The target is a TIGR04076 family protein from an Asgard group archaeon.

Target sequence (residues written without a prefix): MAKKYPVKITIVRKFSSEEVFGHEHYYPDGRKSTLCPHFDENEEIIIDHAYIDLPSDWPCSWAWMDLWKDLSVLSLGGDFSHTEPRITYTTCRDGTKPVVFKLERIEEEEE

Starting antibody Fv (heavy chain H: and light chain L:, each numbered sequentially): VH: EVQLVESGGGVVQPGGSLRLSCAASGFTFSYYSMHWVRQAPGKGLEWVSVIGSGGSDTYYADSVKGRFSISRDDSKNSLYLQMNSLRTEDTALYYCAKNPSYTKGGITRFIPALGVWGQGTTVTVSS VL: QSVLTQPPSASGTPGQRVTISCSGSSSNIGNLIVNWYQQLPGTAPKLLIYSGDKRPSGVPDRFSGSKSGTSASLAISGLQSEDEADYYCAATGRGRTIVFGGGTKLTVL

Every structure and every effect on binding described here is a computed prediction, not a measurement.

In the mutant combining L:V34I and L:R96Y, predicted recognition of the target is about the same as at the start. In CDR-L3, L:R96 forms a salt bridge with target E44 and a backbone hydrogen bond to N42. Tyrosine gives up these bonds but lies against both residues, which may compensate. L:34 makes no lasting contact in either form, and the starting design stays.

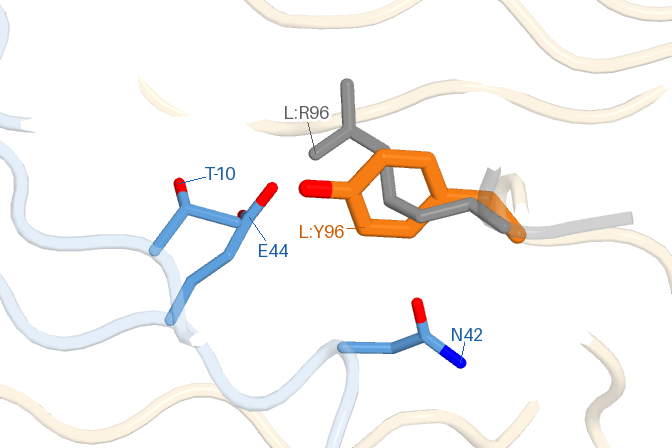
L:R96Y beside target N42 and E44, with the old side chain in gray, the new one in orange and target residues in blue. Each close-up shows one of several predicted models, with close polar atoms joined by dashes; a bond that most other predictions lack is treated as absent in the text.

H:I107E with L:R94L is predicted to impair binding severely. In CDR-H3, H:I107 nestles among I45, I47, P55, D57 and W58, while L:R94 lies against R13. The mutant cannot be placed reliably on the target. Burying a carboxylate in a largely hydrophobic patch beside D57 is a plausible cause, though the mutations are not separated.

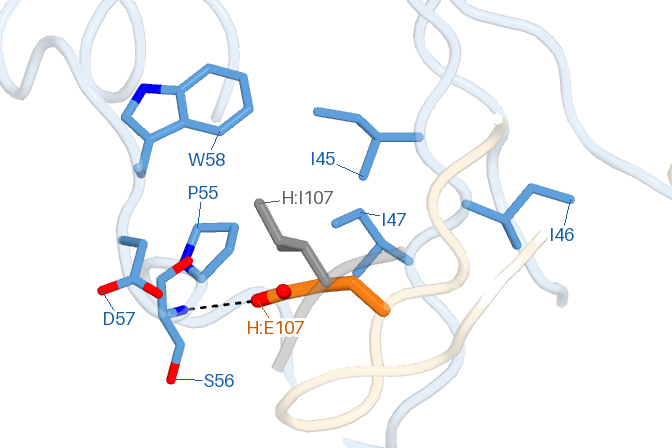
H:I107E among target I45, I47, P55, D57 and W58.

The takeaway for H:R109P with H:F110L is that predicted binding deteriorates sharply. H:R109 ordinarily forms a salt bridge with E43 and a hydrogen bond to the H38 backbone, while H:F110 pairs its backbone with E44 and covers I46. No dependable binding geometry emerges for the mutant. Proline removes the charge and may distort the loop, and leucine offers less surface than phenylalanine.

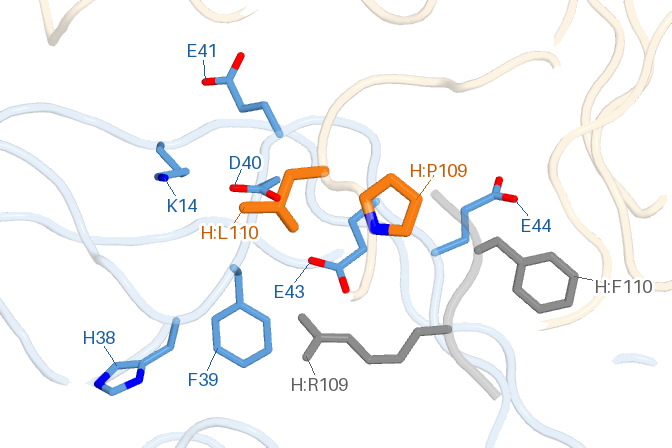
H:R109P and H:F110L laid onto the earlier design's pose, near target H38, E43 and E44.

With H:G54R and L:R94T, affinity is estimated to be close to that of the starting design, still the best design so far. H:54, in CDR-H2, has no stable contact either way. Threonine removes the positive charge beside R13, but also the packing there. Elsewhere, L:S51 gains a hydrogen bond to D40 while some N42 contacts and the salt bridge from H:D57 to K102 disappear, so the changes may cancel.

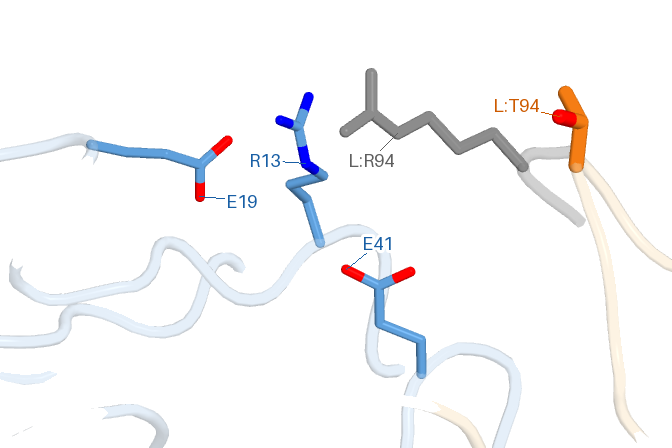
L:R94T near target R13, E19 and E41.

In the mutant carrying H:R109F and L:G95I, predicted recognition is poorer. Phenylalanine rests against I45 and D57 but cannot reproduce arginine's bonds to H38 and E43, and H:I107 loses its own contact with I45 and D57. L:95 only grazes N42 before and after, so the heavy-chain mutation seems the likelier cause.

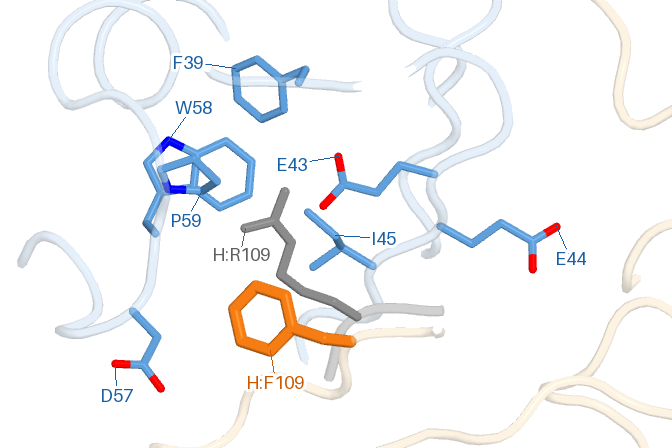
H:R109F near target E43, I45, D57 and P59.

H:Y31D with H:K104S is expected to improve binding. In CDR-H3, lysine merely leans on D57, whereas serine hydrogen-bonds to it, as the neighbouring H:G105 backbone now does too. The smaller side chain may let the loop settle closer. In CDR-H1, aspartate abandons tyrosine's contacts with target I46 and I106, so its contribution is unclear. Both mutations are carried forward.

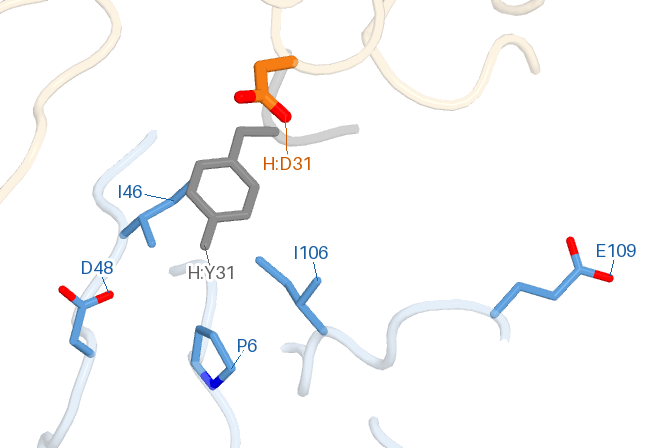
H:Y31D near target I46, D48 and I106.

For H:D31V with H:T108P, the takeaway is a steep fall in predicted binding. Valine only brushes E44. Proline retains a backbone hydrogen bond with I46, but H:G105 loses its backbone pairing with S56, and H:I107 slips off I45 and D57. The rigid ring, which also lacks an amide hydrogen, may be a poor fit for this stretch of CDR-H3.

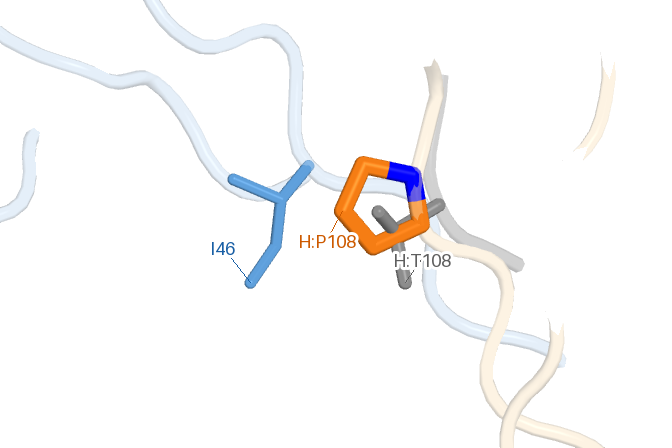
H:T108P beside target I46.

The affinity of the mutant with H:G106I and H:R109T is estimated to be lower than that of the best design so far. Isoleucine adds a backbone hydrogen bond with D48 and contacts I47 and P55, where glycine only skimmed I46. Threonine, however, loses arginine's links to H38, E43 and P59, and H:G105 lets go of S56 and D57. These losses apparently outweigh the gain.

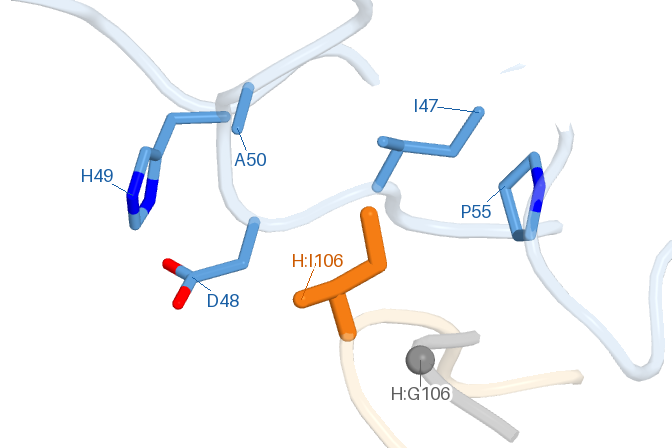
H:G106I near target I47, D48 and P55.

In the mutant with H:T108Y and H:F110K, modelled recognition is far poorer. The backbone bonds to I46 and E44 survive, and tyrosine now touches I46, but lysine loses phenylalanine's contact with that residue and forms no salt bridge with E44. The bonds from L:R96 to E44 and from H:R109 to H38 also vanish. Backbone pairing alone seems insufficient without suitable side chains.

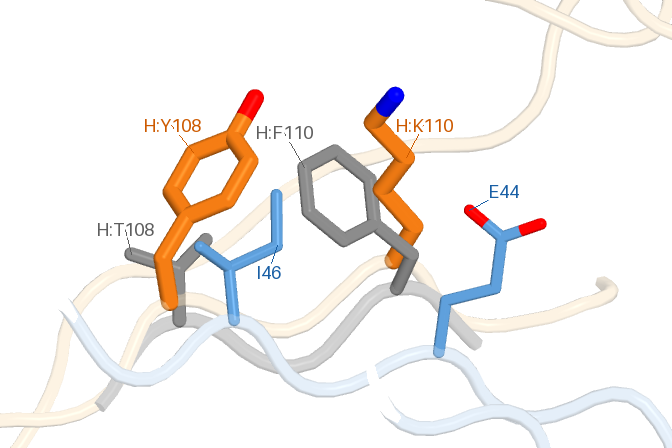
H:T108Y and H:F110K beside target E44 and I46.

H:I107N with H:T108M is predicted to weaken binding greatly. Of the patch that isoleucine occupied, asparagine reaches only I47, while methionine keeps the backbone bond with I46 and adds nothing. As with glutamate earlier, a polar side chain at H:107 appears ill-suited to these nonpolar surroundings, although H:T108M may share the blame.

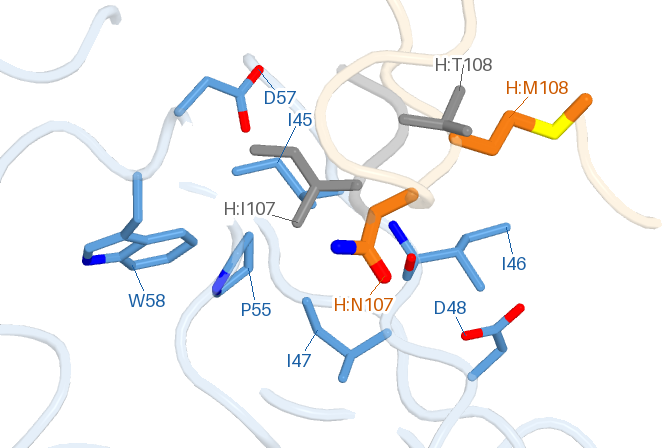
H:I107N and H:T108M near target I45, I46, I47 and W58.

The takeaway for H:S33T with L:I33T is that predicted binding improves. In CDR-L1, isoleucine simply sits against D40. Threonine preserves that contact and adds a hydrogen bond, a hydroxyl being a natural partner for a carboxylate. L:R94 also gains contact with E41. H:33 has no persistent contact before or after, so the light-chain mutation offers the more visible explanation. Both are carried forward.

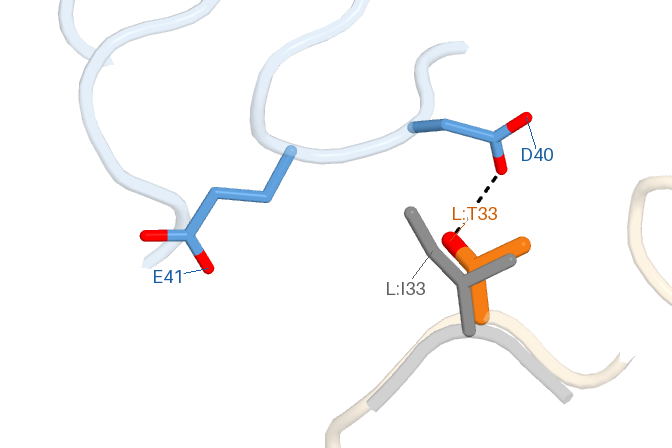
L:I33T beside target D40 and E41.

With H:T108L and H:R109F, affinity is estimated to be far below that of the best design so far. Leucine adds packing against I46, and phenylalanine stays against I45 and P59, but arginine's bonds to H38 and E43 are gone. H:G105 also parts from S56, and H:I107 from I45. Extra hydrophobic surface seems a poor substitute for the polar anchoring.

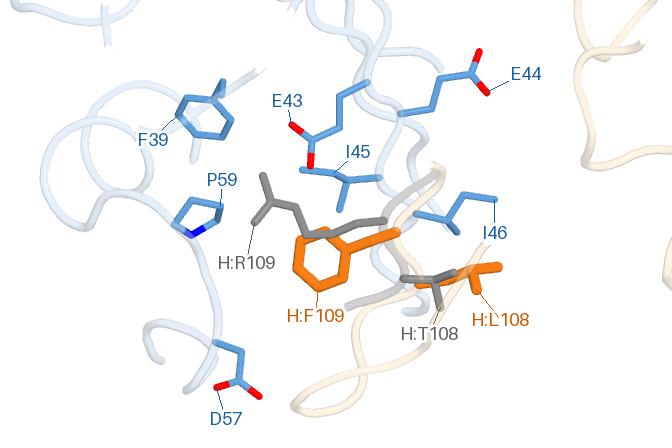
H:T108L and H:R109F near target E43, I45, I46 and P59.

In the mutant with H:G106N and H:I107M, predicted recognition is better. Asparagine pairs its backbone with D48, which glycine hardly reached, and methionine preserves isoleucine's contacts with I45, I47, P55, D57 and W58. H:G105 loses its bonds to S56 and D57, while H:S104 settles against D57. The D48 bond also appeared in the unsuccessful mutant containing H:G106I, so it guarantees nothing, but here it comes with H:R109 intact. Both mutations are carried forward.

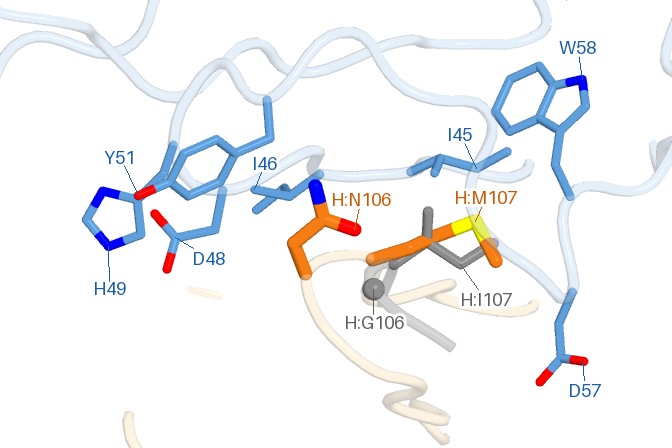
H:G106N and H:I107M near target I45, D48, D57 and W58.

H:I111N with L:G30I is expected to make little difference to binding. In CDR-H3, asparagine trades isoleucine's packing against E43 for glancing contact with D40 and E43. L:30, in CDR-L1, only skims target L35 in either form. Both positions look peripheral, and neither mutation is kept.

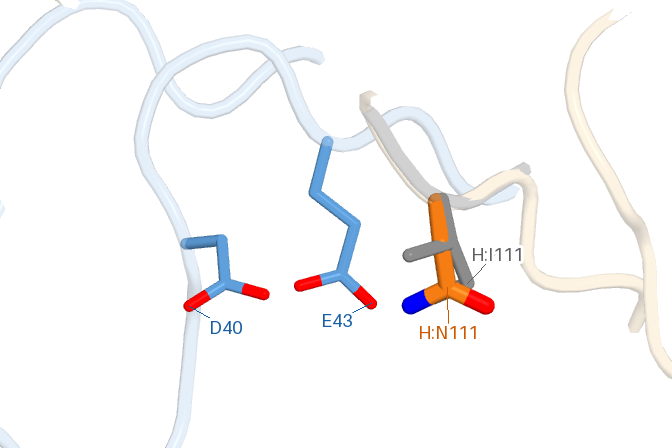
H:I111N near target D40 and E43.

For L:N31D with L:R96L, the takeaway is that predicted binding holds steady. Aspartate makes fuller contact with target L35. Leucine stays against N42 but gives up the E44 salt bridge, and L:G93 loses its bond to N42. Together with the earlier tyrosine at L:96, this suggests the salt bridge is dispensable. The best design so far is unchanged.

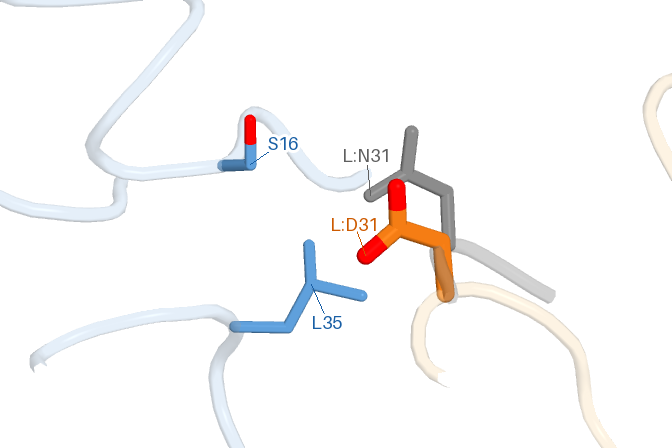
L:N31D near target S16 and L35.

The affinity of the mutant with H:S104K and H:M107I is estimated to be lower than that of the best design so far. Both mutations restore starting residues. Lysine touches D57 without serine's hydrogen bond, and isoleucine misses W58, although it reached that residue in earlier designs. This supports serine and methionine as a pair without showing which matters more.

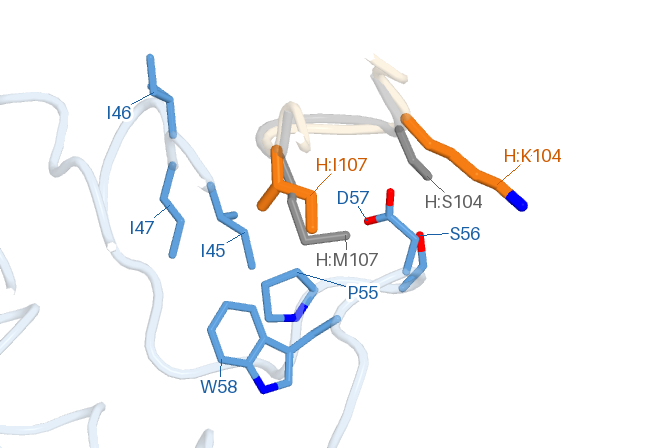
H:S104K and H:M107I near target I45, I47, D57 and W58.

In the mutant with L:G30L and L:N31S, predicted recognition is essentially unchanged. Both CDR-L1 positions have only fleeting contact with target L35 before and after, and serine drops a faint contact with S16. This edge of the interface appears to contribute little, and neither mutation is kept.

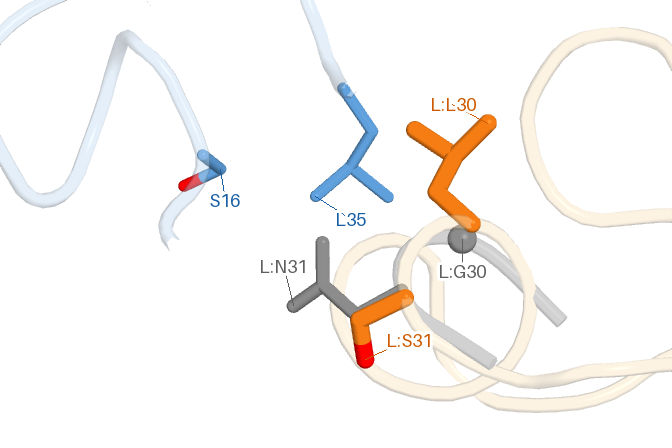
L:G30L and L:N31S near target S16 and L35.

The best design overall carries H:Y31D, H:S33T, H:K104S, H:G106N, H:I107M and L:I33T. It is predicted to bind far better than the starting design, and its interface is modelled with confidence.

Final sequence: VH: EVQLVESGGGVVQPGGSLRLSCAASGFTFSDYTMHWVRQAPGKGLEWVSVIGSGGSDTYYADSVKGRFSISRDDSKNSLYLQMNSLRTEDTALYYCAKNPSYTSGNMTRFIPALGVWGQGTTVTVSS VL: QSVLTQPPSASGTPGQRVTISCSGSSSNIGNLTVNWYQQLPGTAPKLLIYSGDKRPSGVPDRFSGSKSGTSASLAISGLQSEDEADYYCAATGRGRTIVFGGGTKLTVL

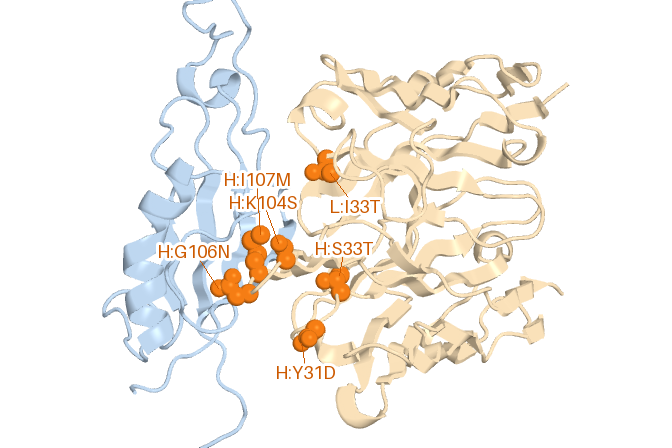
The whole final complex, with the target in pale blue, the binder in pale orange and side chains that differ from the start as orange spheres.

The predictions favor a binder whose CDR-H3 runs along the target's strand, with the backbones of H:106, H:108 and H:110 bonded to D48, I46 and E44 respectively. Because the mutations come in pairs, individual side-chain preferences are inferences. H:107 appears to need a hydrophobic residue, such as methionine, for the patch around I45, I47, P55 and W58. Arginine is favored at H:109 to reach E43 and the H38 backbone, flanked by threonine at H:108 and by phenylalanine at H:110 lying over E44 and I46. Small hydroxyl side chains suit the nearby aspartates, with H:S104 bonding to D57, and L:T33 and L:S51 to D40.

The predictions disfavor polar or charged residues at H:107 and proline in the paired stretch. Every mutant that replaces H:T108, H:R109 or H:F110 fares worse, even when it adds contacts. H:54, H:111, L:30, L:31, L:34 and L:96 tolerate the substitutions tried, and L:94 tolerates threonine, but none of those mutants improves predicted binding.